A tyrosine on one of the target's helices, with an arginine one turn along and another a turn beyond that, marks the site studied here. The target is a winged helix-turn-helix domain-containing protein from Providencia, possibly a single domain of it, and the binder is a helical minibinder of 64 residues.

Target sequence: MTDLPTVQNLMDNIDYNEKESMILLSGNVVYNPLKRTLSREKNVVNLSENESCLLKLLLIKTNSKREVMYEIWEKRGTIVTESSYYKLVRQLRQSFKKVDSMKI

Starting binder: MSEKEQLIKEGKEALKYLKREAKKSKRAAYLYKKIKKLVKQAEKNPDNDKIFFKLIKYLVYVPN

Structure prediction before any mutation:
């Protein structure tokens, strides 16, 4: 296991290949975009398709709320509100809390 | 409460956690500074979606 980069390096200079099966995040959390999981030590949390897509989009450099809503919903023909976007953000944050806590 | 107000509330909760963690983690101290600034900016500029998007990017790394 290698140490994760600093949060500043992770946020500003992330250049991950989306085809990789393992992306190291801060706090010793590993994101597997192929399996759509977050893991830390013995804890594994499954992400929904939308949660995993949101996380990928947040990891690349150039994003706005509008781009995220397009990529997750509108390009698949689903029209959603801003409320749906923020709810998804909250769901992803809860998944990180679960993987960071002692038990699920 | 609107979703933006909820996000600000969650940001403030994250700051309480990060303040404690900053004593033992450089990453937590960095996140504390960034999120504190963004929460203040979001409160002053509630219609600026770019501020909220930046806040979300940092909050993802602070689930608690």
């Amino acid at each position: 296991m290698t140490d994760l980069p600093t949060v500043q390096n992770l946020m500003d200079n992330i250049d991950y290949n989306e085809k990789e099966s393992m992306i190291l995040l801060s706090g010793n959390v590993v994101y597997n975009p192929l399996k759509r999981t977050l893991s830390r030590e013995k804890n594994v949390v499954n992400l929904s398709e939308n949660e995993s897509c949101l996380l990928k989009l947040l990891l690349i450099k150039t994003n706005s709320k509008r781009e995220v809503m397009y990529e997750i919903w509108e390009k698949r023909g689903t029209i959603v509100t801003e409320s749906s976007y923020y709810k998804l953000v909250r769901q992803l944050r809860q998944s990180f809390k679960k993987v960071d806590s002692m038990k699920i | 409460m609107s979703e933006k107000e909820q996000l600000i509330k969650e940001g403030k909760e994250a700051l309480k956690y990060l303040k404690r963690e900053a004593k033992k983690s450089k990453r937590a101290a960095y996140l504390y500074k960034k999120i504190k600034k963004l929460v203040k900016q979001a409160e002053k500029n509630p219609d600026n979606d770019k501020i909220f998007f930046k806040l979300i990017k940092y909050l993802v790394y602070v689930p608690n």

The binder's first helix initially lies against that tyrosine, Y86, and the arginines R90 and R93. Its third helix covers a hydrophobic patch around the target's L58 and V89. All structures and outcomes here come from computer prediction, and none is measured at the bench. Each trial edits the current lead, the best design so far, and is judged against it.

## Trial 1: Y30F and I56H

With Y30F and I56H, predicted binding is about the same. Binder Y30 touches the target's Q8, whereas F30 has no consistent partner. I56 sits among the target's L58, Y85, Y86 and V89, but H56 only grazes target L34. The binder docks differently, so this tie does not show that histidine suits the original patch. The starting design remains the current lead.

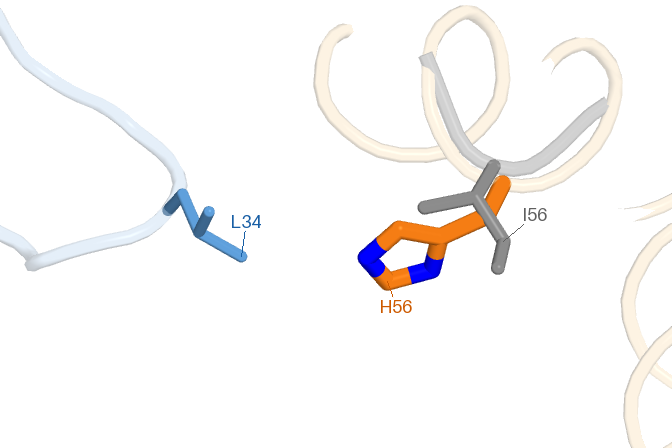
I56H near target L34, with the old binder overlaid on the new pose, the old side chain in gray, the new in orange and target residues in blue. Each close-up shows one of several predicted models, with close polar atoms joined by dashes; the description keeps to bonds found in a majority of the models.

## Trial 2: Q6M and D49N

Q6M with D49N is expected to be a weaker binder. In the current lead, Q6 rests against target R90, and D49 forms a salt bridge with target K65 while lying near the like-charged E82. The variant has no reliable placement. Losing the bridge may cost more than easing the repulsion gains, but the edits cannot be separated, and both are dropped.

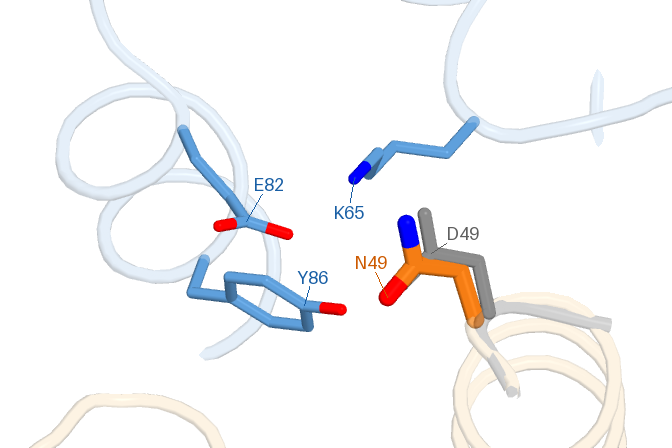
D49N overlaid on the earlier pose, with target K65, E82 and Y86.

## Trial 3: F53I and I56L

Predicted affinity decreases with F53I and I56L. Both sit on the third helix, where F53 spans the target's L58, N63, S64, K65 and V68, and I56 occupies the neighboring patch. The variant cannot be docked with confidence. Both replacements are hydrophobic, which suggests that size and shape matter here too. Neither is kept.

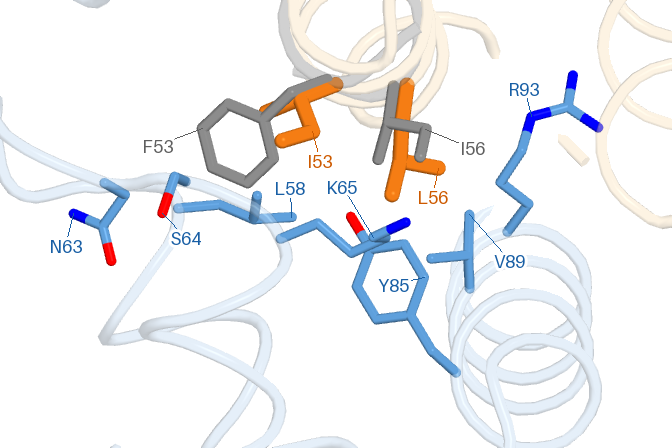
F53I and I56L overlaid on the earlier pose, with target L58, N63, S64, K65, Y85, V89 and R93.

## Trial 4: K4I and F53Q

K4I and F53Q make the modelled interaction weaker. Binder K4 lies along target Y86, and isoleucine shortens it and removes its charge. Glutamine replaces the broad ring of F53 with a flexible polar chain, probably a poor match for target L58 and V68. The variant's position is too uncertain to confirm this, and it is discarded.

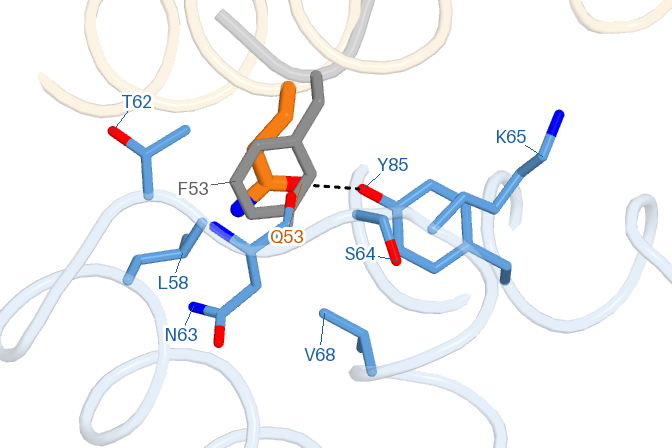
F53Q with target L58, T62, N63, S64, K65, V68 and Y85.

## Trial 5: E3S and E10K

For E3S with E10K, predicted binding is weaker. These first-helix glutamates form salt bridges, E3 with target R90 and E10 with target R93. No dependable pose emerges, but removing one negative charge and reversing the other plausibly ill suits an arginine-rich surface. Both glutamates stay.

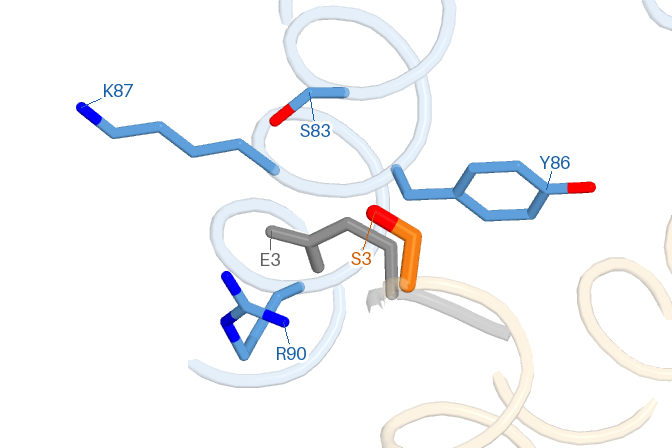
E3S overlaid on the earlier pose, with target S83, Y86, K87 and R90.

## Trial 6: K4R and Y61M

K4R with Y61M is expected to be a stronger binder. In the loop after the third helix, M61 keeps the tyrosine's contact with target M11 and adds a backbone hydrogen bond to target S26. Its flexibility may help the loop settle. R4 gives up the lysine's contact with target Y86 and approaches the positive target K65, which offers no obvious benefit. The contacts point toward M61, though neither edit is tested alone. The pair becomes the current lead.

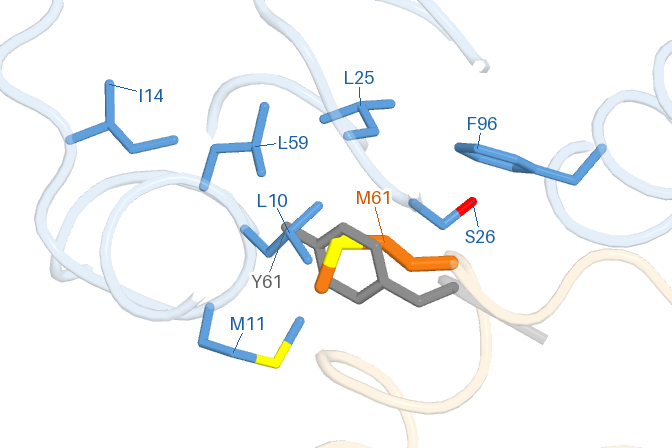
Y61M with target L10, M11, I14, L25, S26, L59 and F96.

## Trial 7: Y30F

Y30F alone leaves predicted affinity essentially unchanged. Y30, on the second helix, now touches target V7, and F30 makes no lasting contact. The hydroxyl and this peripheral contact appear to contribute little. The current lead keeps Y30.

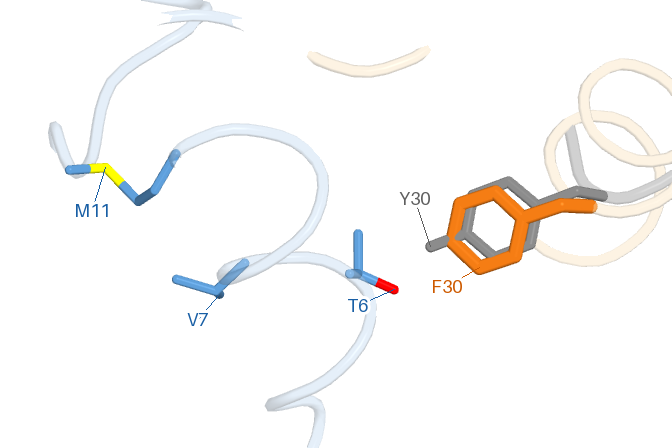
Y30F with target T6, V7 and M11.

## Trial 8: E10L and L59N

The modelled interaction gets weaker with E10L and L59N. Both binder residues meet target R93: E10 pairs with its charge, and L59 lies against it. An arginine offers a charged tip and a nonpolar stem, and these edits may remove a suitable partner for each. The variant lacks a trustworthy pose and is not carried forward.

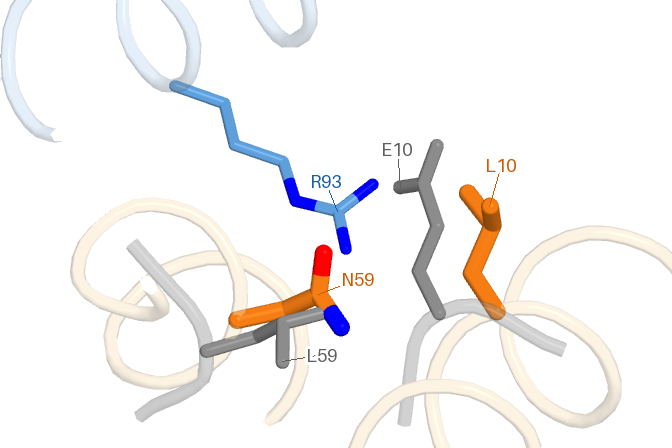
L59N and E10L with target R93.

## Trial 9: E3D

With E3D, predicted affinity increases greatly. D3 keeps the glutamate's salt bridge with target R90 and its contact with Y86, and adds a hydrogen bond to target S83. Elsewhere, binder R4 gains a salt bridge with target E82 and settles against Y86, while binder M61 reaches target L25. Aspartate carries the same charge on a chain one carbon shorter, which seems to seat the start of the first helix more snugly. This design becomes the current lead.

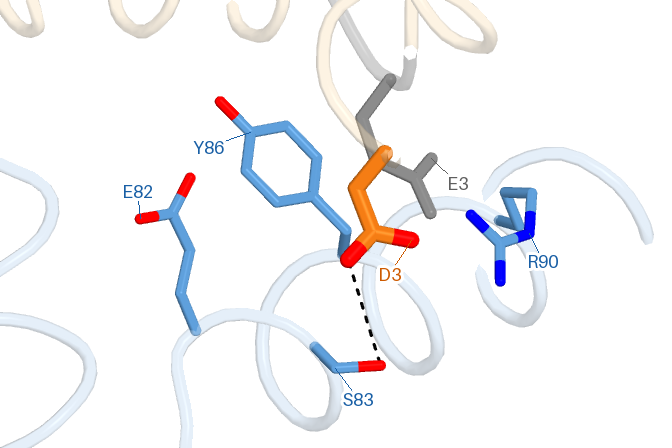
E3D with target E82, S83, Y86 and R90.

## Trial 10: R4F and V60I

R4F with V60I is expected to be a much weaker binder. F4 keeps neither the arginine's bridge to target E82 nor its contact with Y86. V60 touches the target's L58, L92, R93 and F96, but the larger I60 retains only R93 and F96. The binder shifts, and its F53 slips off target S64 and K65 as its D49 moves against them. Lost charge pairing, crowding at position 60, or both could be responsible. Both edits are dropped.

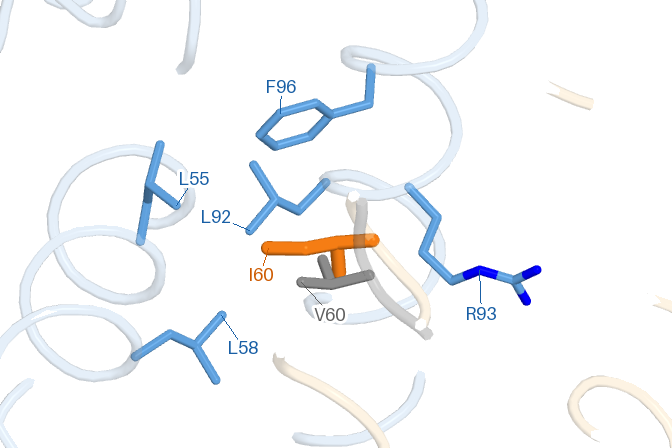
V60I with target L55, L58, L92, R93 and F96.

## Trial 11: Q6M

Predicted binding is weaker with Q6M alone. Q6 only brushes target R90, and M6 has no stable partner. Binder L7 and I56 both lose target Y86, and binder N64 loses a backbone hydrogen bond to target K97. The small local contact hardly explains this, so the effect may come through how the helices sit. Q6 stays.

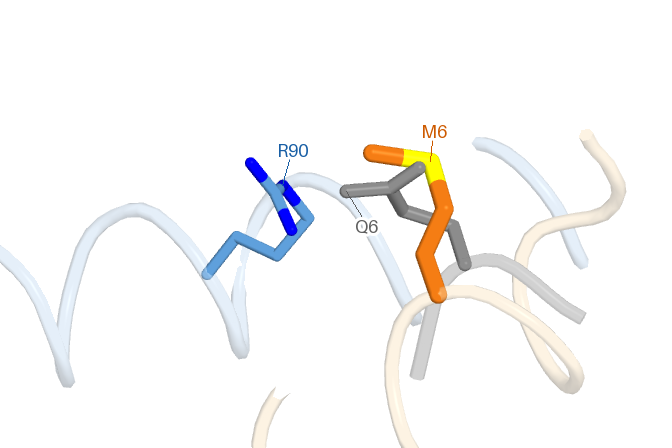
Q6M with target R90.

## Trial 12: L7I and I56L

L7I and I56L make the modelled interaction much weaker. I7 still touches target Y86, and L56 keeps Y85, Y86 and V89 but loses L58. Binder D3 loses its bridge to target R90, which binder E10 picks up, and R4 leaves Y86. These swaps only move a side-chain branch, yet that apparently disturbs the fit around the tyrosine. Their separate shares are unknown, and neither is kept.

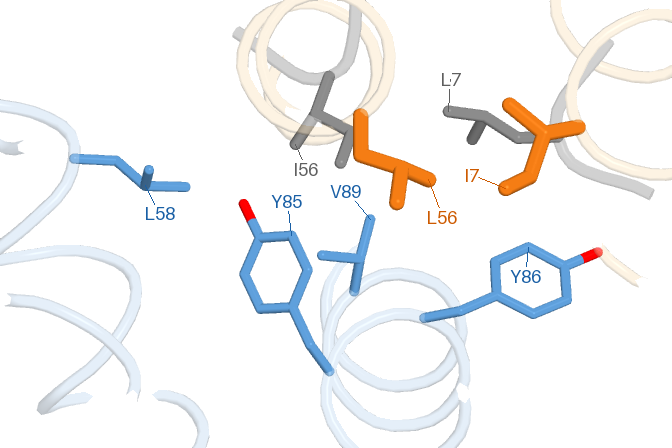
I56L and L7I with target L58, Y85, Y86 and V89.

## Trial 13: L59F

Predicted affinity decreases sharply with L59F. F59 preserves the leucine's contact and backbone hydrogen bond with target R93 and also reaches V89, while binder R27 gains a bridge to target D100. However, binder D3 loses its bridge to R90, and R4 loses both E82 and Y86. The bulkier ring may lever the first helix away from partners worth more than the new ones. L59 stays.

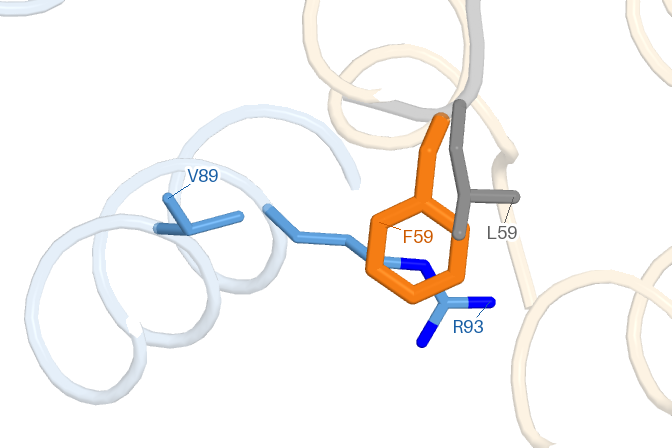
L59F with target V89 and R93.

## Trial 14: L7M and L31K

With L7M and L31K, predicted binding is stronger. M7 lies against target Y86 as the leucine does, and its unbranched chain may mould better to the ring. On the second helix, L31 has no regular partner in the current lead, whereas K31 forms a hydrogen bond to target S26. Binder R27 gives up its own bond to S26, V60 loses target F96, and N64 loses its backbone bond to K97. Either edit could supply the gain, and both enter the current lead.

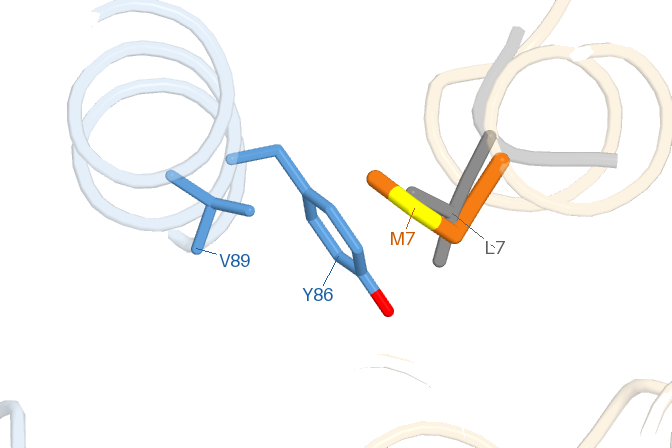
L7M with target Y86 and V89.

## Trial 15: F53V and L59N

F53V with L59N is expected to be a far weaker binder. F53 covers the target's L58, V68 and the stretch from T62 to K65, of which V53 reaches only S64. N59 still touches target R93 but loses the backbone hydrogen bond. Binder D3 and R4 also lose their bridges to target R90 and E82. Valine is probably too small to replace the ring, although N59 may share the blame. The current lead stands.

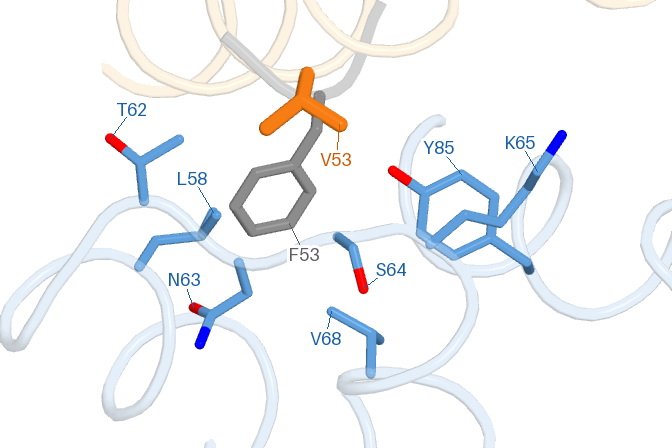
F53V with target L58, T62, N63, S64, K65, V68 and Y85.

## Trial 16: K57L

The modelled interaction gets weaker with K57L. Binder K57 both lies against target L58 and donates a hydrogen bond to the backbone of T62. Leucine can do only the first. Binder F53 also loses target V68, and new contacts from E10 to target R90 and V60 to target F96 do not compensate. The site seems to suit a long chain with a polar tip, and K57 is retained.

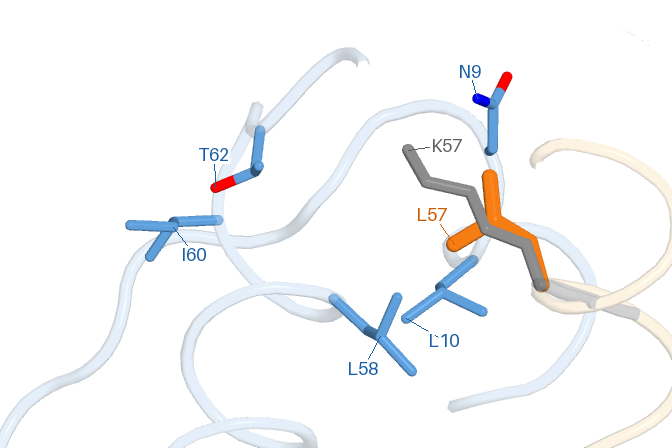
K57L with target N9, L10, L58, I60 and T62.

## Trial 17: D3S and M7I

Predicted binding is much weaker with D3S and M7I. Both new residues still touch target Y86, but S3 has neither the salt bridge to R90 nor the hydrogen bond to S83. That loss is a likely cause, though the branched I7 may also fit poorly. Both edits are discarded.

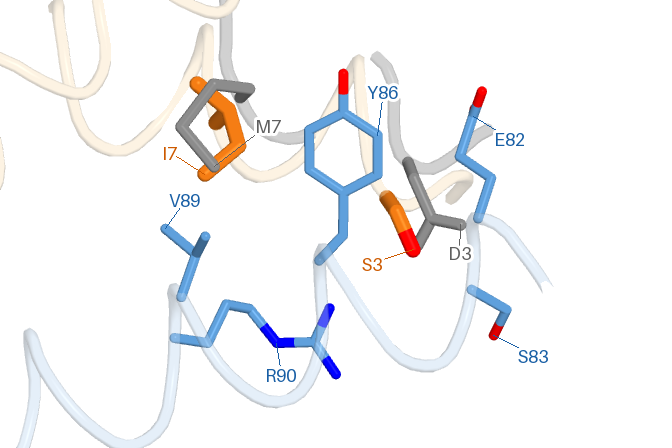
D3S and M7I with target E82, S83, Y86, V89 and R90.

## Trial 18: L59K and M61F

L59K and M61F bring a large decrease in predicted affinity. In the current lead, L59 lies against target R93, and M61 touches target L25 and F96. The variant has no credible docked position. Lysine would put a positive charge beside the arginine, and a rigid ring may fit less readily than methionine. Neither edit is kept.

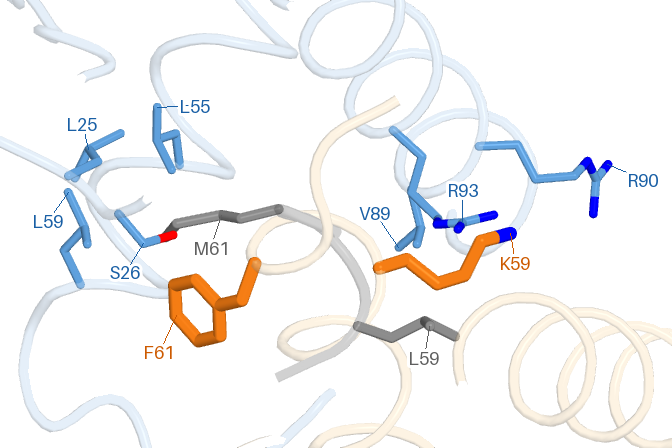
M61F and L59K overlaid on the earlier pose, with target L25, S26, L55, L59, V89, R90 and R93.

## Trial 19: K31T

With K31T, the modelled interaction is about as strong as before. The shorter T31 loses the hydrogen bond to target S26 and finds no regular partner. That bond therefore seems dispensable, hinting that L7M matters more in trial 14, although removing leucine from position 31 could also have helped. K31 stays.

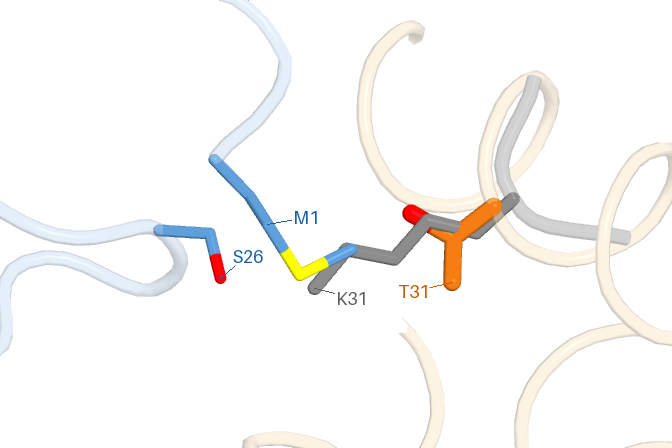
K31T with target M1 and S26.

## The resulting design

The best design is the one from trial 14, carrying E3D, K4R, L7M, L31K and Y61M. It is expected to be a much stronger binder than the starting design, and its interface is modelled with confidence.

Final binder: MSDREQMIKEGKEALKYLKREAKKSKRAAYKYKKIKKLVKQAEKNPDNDKIFFKLIKYLVMVPN

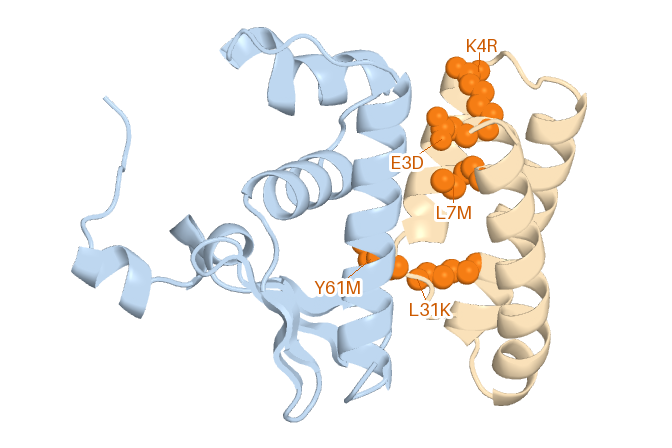
The whole final complex, with the target in pale blue, the binder in pale orange and side chains that differ from the start as orange spheres.

## What this target wants

On the binder's first helix, the predictions favor side chains that surround target Y86 and match the nearby charges. Aspartate at position 3, pairing with target R90 and S83, has the clearest support. The favored design also has R4 toward target E82, a flexible M7 against Y86, E10 toward R93, and the polar Q6.

On the third helix, they favor a closely fitted hydrophobic face: aromatic F53, branched I56 and small V60 around target L58, with L59 beside R93. D49 and K57 add polar links to target K65 and the T62 backbone, and the loop's M61 reaches L25 and F96. Several of these preferences rest on paired edits and are less certain. Binder positions 30 and 31 appear tolerant of the changes tried.

The predictions argue against removing the acids that face the target's arginines, shrinking F53, putting a ring at position 59, or stripping the polar tip from K57. Even conservative hydrophobic swaps call for caution, since large drops in predicted affinity often coincide with the first helix losing its salt bridges.